# Reshaping a nanobody interface on a bacterial protein

The nanobody covered a surface built mostly of β-strands, where exposed aromatic and aliphatic side chains lay among several glutamates. That surface belonged to the target, a protein (or possibly one domain of it) from uncultured bacterium extrachromosomal DNA RGI00343. Every structure and every effect on binding described here came from computation, not experiment.

Target sequence: MQAMLQGKFMEQKSRTSKKTGEVIPLACIYSGGEVVEVVNADLSELEFGTEVSIPVLISSGNYGLYVRAVVDEE

Starting nanobody: QVQLVETGGGLVQAGGSLRLSCAASGNTSLIYIMGWFRQAPGKQRELVAAIYTSGKTDYADSVKGRFTISRDNTKGSVYLQMNSLKPEDTAVYYCAAFTSKYSGLHQAYWGRGTQVTVSS

Predicted starting complex, target first:
């Protein structure tokens, strides 16, 4: 399901894929009374509390919701 | 379940200081993030400060250098030391705790808020 995630930027994180060694950016967004970790989002240039609107893909997985940023390039 | 109770609000002159406290009870071992939000009349609720499980802290630019968030892990309490207060800091201050519900999703719990009024 594709959606627009609107919220406030909190923390930039990253995760390293065990399969590929790729460093995957994660952005923590406060939205609607929850904090959502958005996979493949790099908002590290933004200040804490900045309003954001991010296109995302939402899917369900074994551990709940998976939220991934939709990027224009590759 | 997490219950949050804020204390320490009040009336203070500009340039003064206040220390807000937030006592957490319930399943506090599940708390991932704690933070302070504020809402002034006619404005949207805004992030003021956050403290993460790593010990990292973040602050809104408007309070950086004046406010300090801290946590007492043994009591499950979080504090906001507010120095050099300005009339613009007048707001209801809310404590928030975010607990891990699912991977990548953290549910919020809110206190009732405490009024901070800064007079000239």
């Amino acid at each position: 399901m594709q959606a627009m995630l609107q919220g406030k930027f909190m923390e930039q994180k990253s995760r390293t894929s065990k399969k590929t060694g790729e460093v995957i950016p994660l952005a923590c967004i406060y939205s609607g009374g929850e904090v959502v970790e958005v996979v493949n989002a790099d908002l590290s240039e933004l200040e804490f509390g900045t309003e954001v609107s991010i296109p995302v893909l939402i899917s369900s997985g074994n551990y709940g919701l998976y939220v991934r940023a939709v990027v224009d390039e590759e | 379940q997490v219950q949050l109770v804020e204390t320490g609000g009040g009336l203070v002159q500009a340039g003064g200081s206040l220390r807000l406290s937030c006592a957490a009870s319930g399943n506090t071992s599940l708390i991932y993030i704690m933070g302070w939000f504020r809402q002034a009349p006619g404005k949207q609720r805004e992030l003021v400060a956050a403290i993460y499980t790593s010990g990292k802290t973040d602050y809104a630019d408007s309070v950086k250098g004046r406010f300090t968030i801290s946590r007492d892990n043994t009591k499950g309490s979080v504090y906001l030391q507010m120095n050099s207060l300005k009339p613009e800091d007048t707001a209801v201050y809310y404590c928030a705790a975010f607990t891990s519900k699912y991977s990548g999703l953290h549910q919020a719990y809110w206190g009732r808020g405490t009024q901070v009024t800064v007079s000239s």

Numbering is sequential along each chain, not by an antibody scheme. In the starting model, the binder's CDR2 rested against target E11 and F48, its framework residues F37 and W110 met target Y30, and its CDR3 formed backbone hydrogen bonds with target G33, V35, E37 and Y63. Each design added mutations to the parent sequence, the best nanobody up to that point, and was compared with it.

## Design 1: Y52E and D58N

In the binder's CDR2, Y52 lay against target E11 and D58 against target F48. With Y52E and D58N, the nanobody was predicted to bind more weakly, and the starting sequence remained the parent. No reliable pose emerged, but a glutamate at position 52 may have been repelled by target E11.

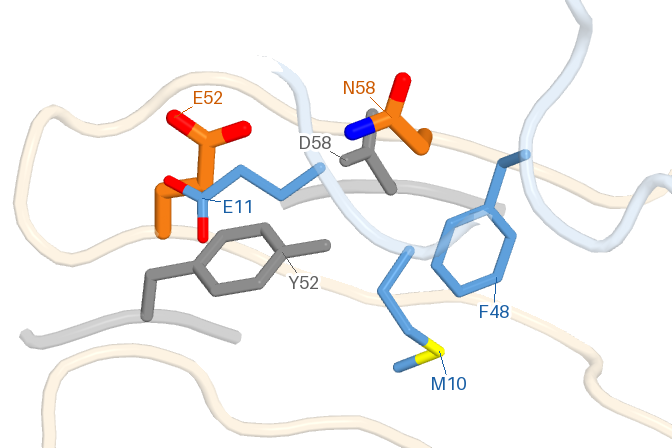
Y52E and D58N near target M10, E11 and F48, with old side chains in gray, new ones in orange and target residues in blue. Only one of the repeated predictions is pictured each time, with dashes for its possible hydrogen bonds; some don't hold up in repeat predictions, and the text doesn't count them.

## Design 2: Y59E and S103R

Y59E changed a CDR2 residue that only grazed target F48, while S103R replaced a CDR3 serine whose backbone hydrogen-bonded to that of target Y63. The modelled interface improved, and both mutations entered the parent sequence.

Binder E59 still only grazed target F48, R103 sat near the like-charged target R15, and binder L47 lost its contact with target K8. These contacts did not explain the gain.

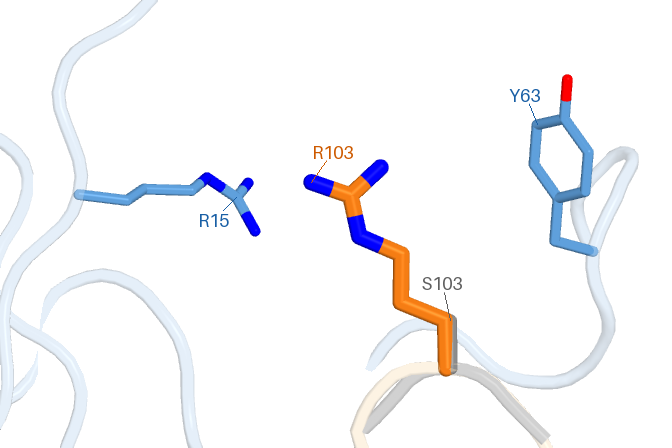
S103R with target R15 and Y63.

## Design 3: K56H and D58Y

Binder K56 made only slight contact with target E11, whereas D58 leaned on target F48. Together, K56H and D58Y were predicted to diminish binding sharply and were dropped. The nanobody could not be placed with confidence. A tyrosine may have been too bulky at position 58, though its effect could not be separated from the histidine's.

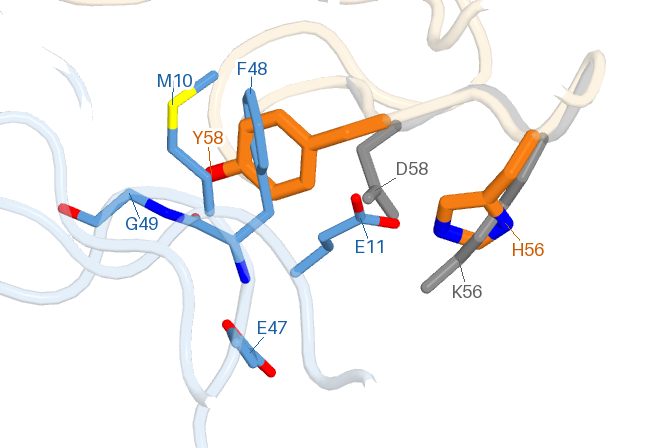
D58Y and K56H laid onto the parent's pose, with target M10, E11, E47, F48 and G49.

## Design 4: Y52V and L105M

In the parent, binder Y52 touched target E11 and hydrogen-bonded to the backbone of target M10, while binder L105 lay against target E34 and V36. Combining Y52V with L105M was predicted to be highly damaging, so the parent stood. The new pose was uncertain, but valine lacks both the ring and the hydroxyl of tyrosine, a plausible source of the loss.

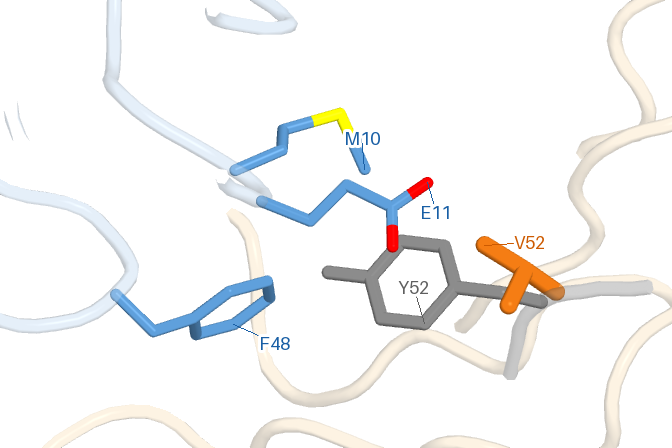
Y52V laid onto the parent's pose, with target M10, E11 and F48.

## Design 5: K56N and D58P

K56N altered the lysine that brushed target E11, and D58P the aspartate beside target F48. The modelled interface deteriorated greatly, and neither mutation was kept. No dependable contacts could be read. Proline removes a backbone NH and restricts the chain, so it may have distorted this part of CDR2.

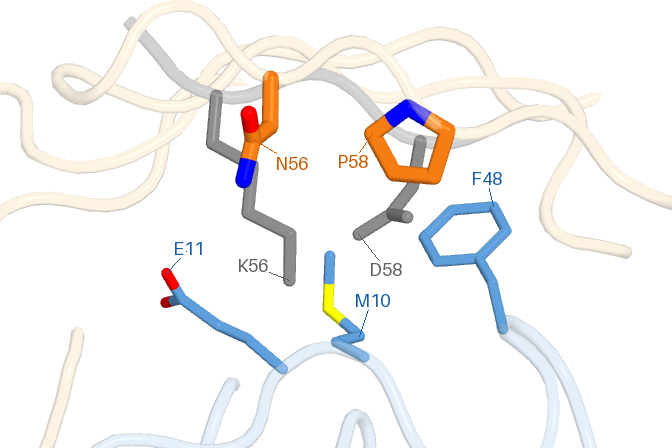
D58P and K56N near target M10, E11 and F48.

## Design 6: K101R and G104Y

In the binder's CDR3, K101 scarcely reached target E34, and G104 shared a backbone hydrogen bond with target E37. K101R and G104Y were predicted to be tolerated, with binding about unchanged, and the parent sequence was retained.

Binder R101 found no steady partner. Y104 kept the backbone bond, hydrogen-bonded to target R15 and nestled against target E37, V39 and Y66. Binder L47 also regained target K8, and binder R103 met target Y63. Position 104 evidently had room for a large side chain, yet the added contacts brought no net predicted gain.

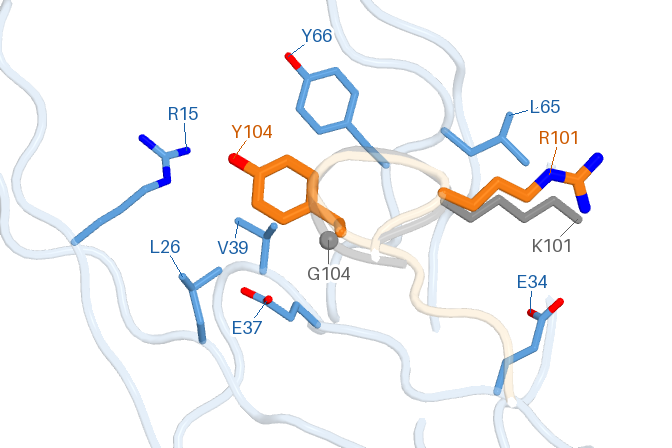
G104Y and K101R with target R15, L26, E34, E37, V39, L65 and Y66.

## Design 7: Y52F and D58I

Y52F removed the hydroxyl from the tyrosine bonded to the target M10 backbone, and D58I made the neighbor of target F48 hydrophobic. This design was predicted to bind far more weakly and was discarded. It gave no trustworthy pose. Loss of the hydrogen bond, a poorly fitting branched isoleucine, or both could have been responsible.

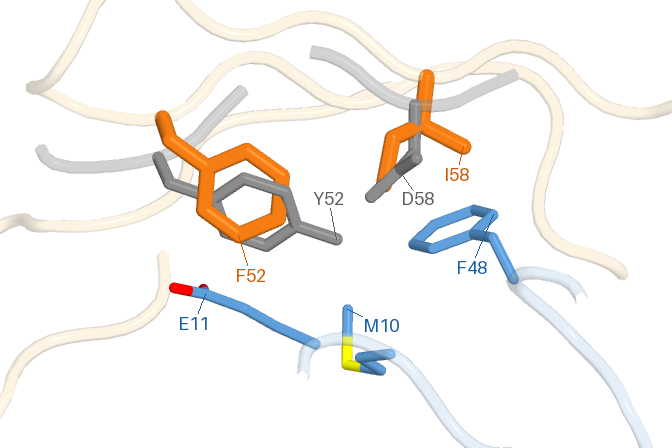
Y52F and D58I beside target M10, E11 and F48.

## Design 8: D58Q, G104K and Q107F

Binder D58 contacted target F48, G104 paired with the backbone of target E37, and Q107 skimmed target G33. D58Q, G104K and Q107F were predicted to diminish binding greatly, leaving the parent unchanged. The binding geometry was unresolved. Since position 104 had already accepted tyrosine, size alone there seemed a less likely cause than the new positive charge or the loss of D58.

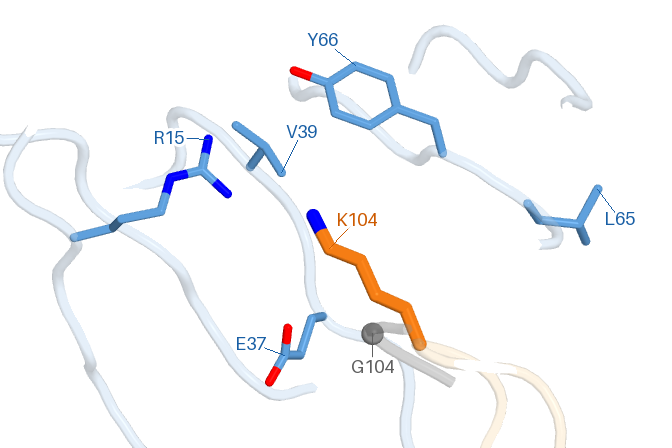
G104K with target R15, E37, V39, L65 and Y66.

## Design 9: A50P, F98I and Y102I

Binder A50 sat against target F48, F98 spanned target Y30, E34 and V35, and Y102 lightly touched target Y63. With A50P, F98I and Y102I, the modelled interface deteriorated severely, and the set was rejected. No clear pose remained. Proline may have strained the start of CDR2, and isoleucine may have covered less of the target than the F98 ring.

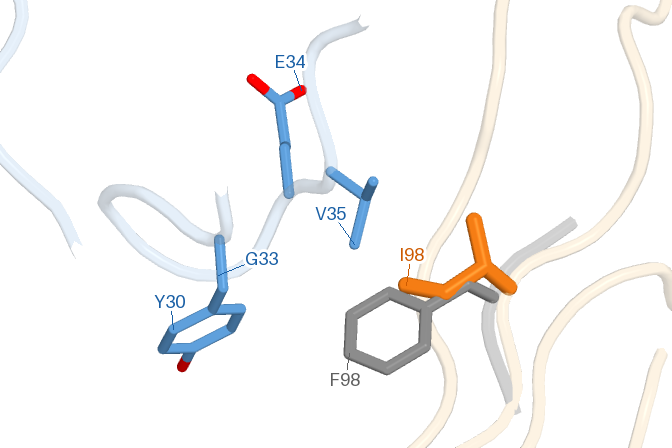
F98I laid onto the parent's pose, with target Y30, G33, E34 and V35.

## Design 10: D58W, H106A and A108M

Binder D58 adjoined target F48. H106 lay on target V35, paired with its backbone and hydrogen-bonded to target E37, while A108 paired with the backbone of target G33. D58W, H106A and A108M were predicted to be very damaging and went no further. Without a credible pose the cause stayed open, though crowding at position 58 and removal of the histidine ring were both candidates.

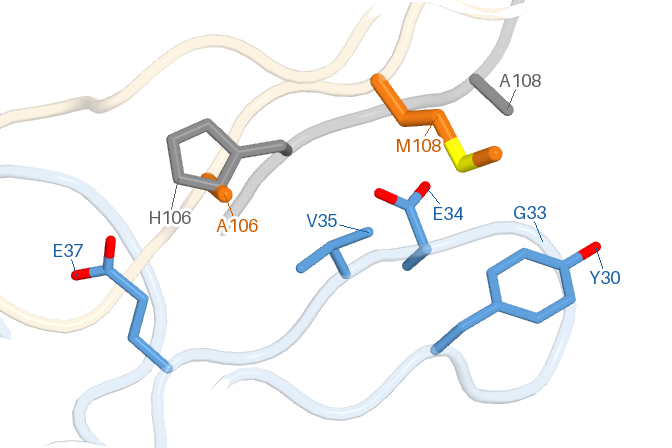
H106A and A108M with target Y30, G33, E34, V35 and E37.

## Design 11: Y52D, F98K and G104S

Y52D replaced the ring beside target M10 and E11, F98K the ring on target Y30, E34 and V35, and G104S the glycine bonded to target E37. The nanobody was predicted to bind much more weakly, so the parent was kept. Its placement was unreliable. Putting charges where aromatic rings had packed probably carried a cost, because charged groups resist losing their surrounding water.

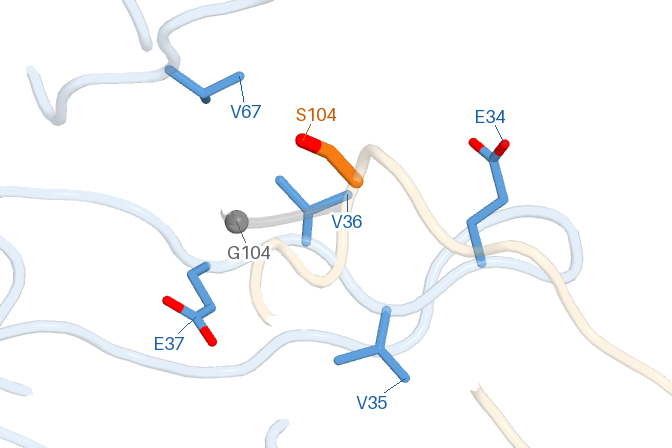
G104S laid onto the parent's pose, with target E34, V35, V36, E37 and V67.

## Design 12: A50E and L105S

Binder A50 faced target F48, and L105 rested on target E34 and V36. A50E with L105S was predicted to diminish binding steeply and was not carried forward. The complex had no well-defined arrangement. Glutamate may have been too large and polar for the space alanine filled against an aromatic ring, although neither mutation was tested alone.

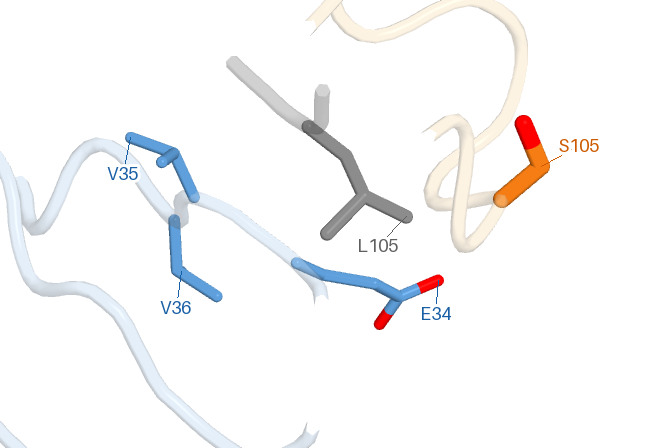
L105S laid onto the parent's pose, with target E34, V35 and V36.

## Design 13: K101M, G104E and L105N

In the binder's CDR3, K101 hardly touched target E34, G104 bonded to the backbone of target E37, and L105 contacted target E34 and V36. With K101M, G104E and L105N, the nanobody was predicted to bind far more tightly, and this became the parent sequence.

Binder M101 settled among target V36, E37, L65 and V67, with a backbone hydrogen bond to E37. E104 now lay against target Y63, while N105 had no steady contact. Binder S100 gained a hydrogen bond to target E37, Y102 reached target L26, and Y32 exchanged its bond to target K13 for packing against target E37. Binder R103 no longer sat near target R15, and H106 lost its backbone bond to target V35.

The loop appeared to have rearranged, letting methionine fill a largely hydrophobic patch poorly suited to lysine and relieving a charge repulsion. The mutations came together, so none could take sole credit.

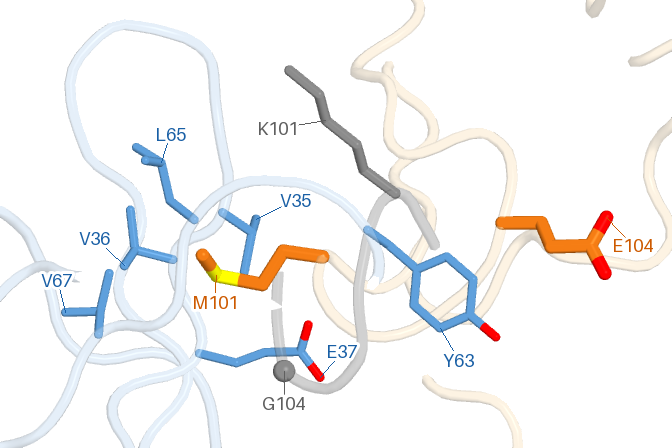
K101M and G104E, with the old binder laid onto the new pose, near target V35, V36, E37, Y63, L65 and V67.

## Design 14: S100H and M101R

S100H changed the serine bonded to target E37, and M101R the methionine lodged among target V36, E37, L65 and V67. The modelled interface deteriorated markedly, and the parent stayed in place.

Binder H100 merely grazed target E37, and R101 had no stable contact, as in design 6. Binder I33 gained target V35, but Y32 lost target E37, and Y102 lost both target L26 and its bond to the E37 backbone. Arginine probably could not occupy the hydrophobic patch, which, along with the missing serine bond, may have loosened the loop.

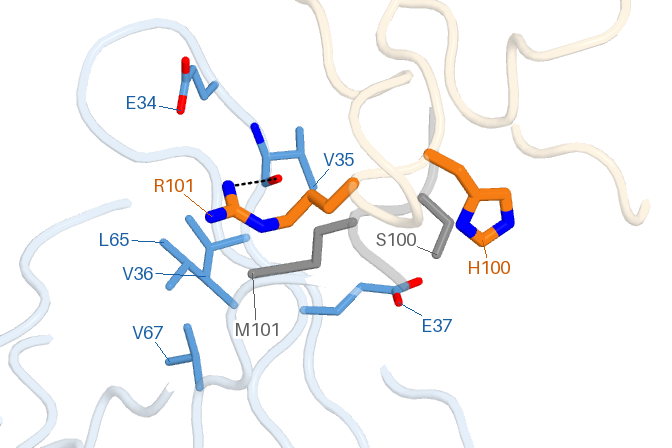
M101R and S100H with target E34, V35, V36, E37, L65 and V67.

## Design 15: Y32V and F98Y

Binder Y32, in CDR1, leaned on target E37, and F98 covered target Y30, E34 and V35. Y32V and F98Y were predicted to be strongly damaging and were set aside. No convincing pose was found. Valine may have been too short to reach the target, or the added hydroxyl at position 98 may not have fitted.

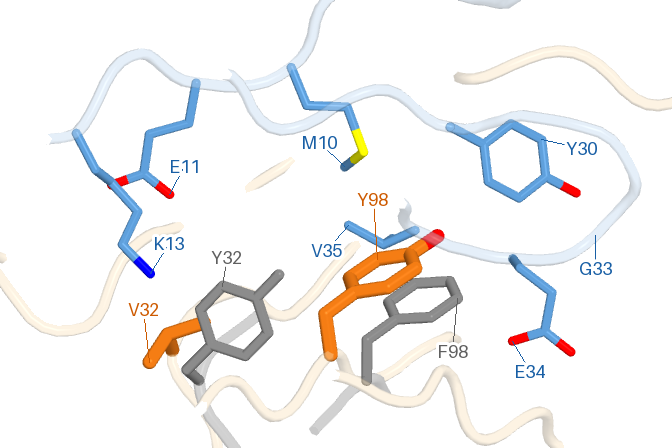
F98Y and Y32V with target M10, E11, K13, Y30, G33, E34 and V35.

## Design 16: Y52W, D58M and Y102D

Binder Y52 engaged target M10 and E11, and D58 met target F48. Y102 now lay against target L26, E37, V39 and Y66 and hydrogen-bonded to the backbones of target E37 and V67. With Y52W, D58M and Y102D, the design was predicted to bind far more weakly and was not adopted. Its contacts could not be established. Aspartate at 102 probably sacrificed broad packing and brought negative charge near target E37, while the CDR2 mutations may have added to the loss.

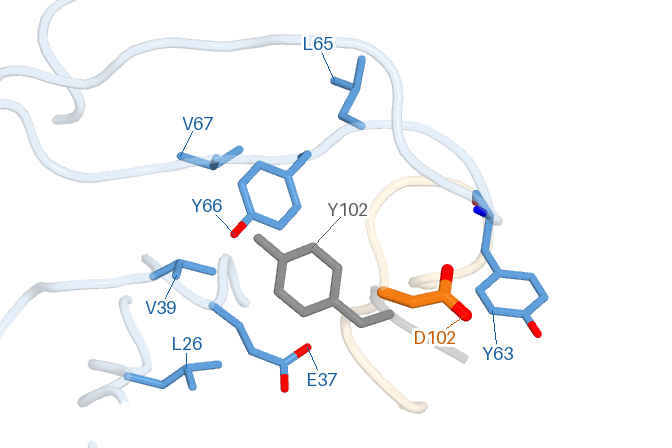
Y102D laid onto the parent's pose, with target L26, E37, V39, Y63, L65, Y66 and V67.

## Design 17: I33N, Y52F and D58S

Binder I33 touched target C28, Y52 met target M10 and E11, and D58 bordered target F48. I33N, Y52F and D58S were predicted to diminish binding heavily, and the parent sequence held. The pose was again doubtful. A polar residue at 33 may have weakened a hydrophobic contact, while phenylalanine lacked the hydroxyl for bonding to the target backbone.

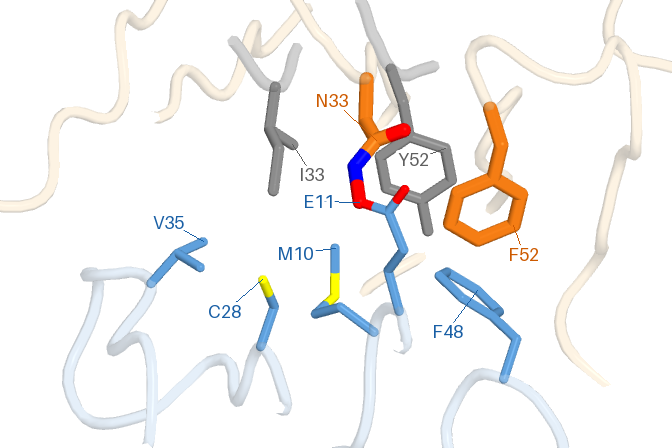
Y52F and I33N with target M10, E11, C28, V35 and F48.

## The final design

Design 13 was the best overall, carrying Y59E, K101M, S103R, G104E and L105N. It was predicted to bind far more tightly than the starting nanobody, and its interface was modelled with moderate confidence.

Final sequence: QVQLVETGGGLVQAGGSLRLSCAASGNTSLIYIMGWFRQAPGKQRELVAAIYTSGKTDEADSVKGRFTISRDNTKGSVYLQMNSLKPEDTAVYYCAAFTSMYRENHQAYWGRGTQVTVSS

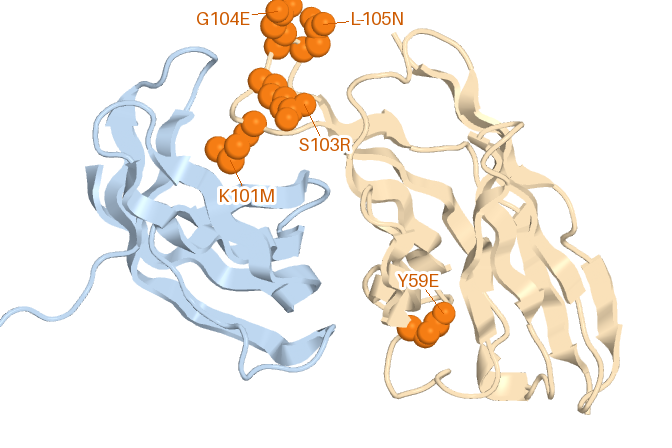
The whole final complex, with the target in pale blue, the binder in pale orange and side chains that differ from the start as orange spheres.

## What this target wants from a binder

The predictions favored a CDR3 that combined hydrophobic packing with hydrogen bonds around target E37. That meant methionine at binder position 101 against target V36, L65 and V67, tyrosine at 102 across target L26, V39 and Y66, and a small hydrogen-bonding serine at 100. This arrangement appeared together with binder E104 and N105, so neither the original glycine nor the leucine was indispensable.

Elsewhere, the predictions favored the existing side chains: aromatic F37, F98 and W110 around target Y30, Y32 against target E37, hydrophobic I33 on target C28, Y52 with its ring and hydroxyl beside target M10 and E11, and L47, a small A50 and D58 around target F48.

Every design that replaced binder A50, Y52, D58 or F98 was predicted to bind more weakly, even with conservative substitutions, although each carried more than one mutation. On that evidence, the changes to avoid were substitutions at those positions and charged side chains in place of binder M101 or Y102.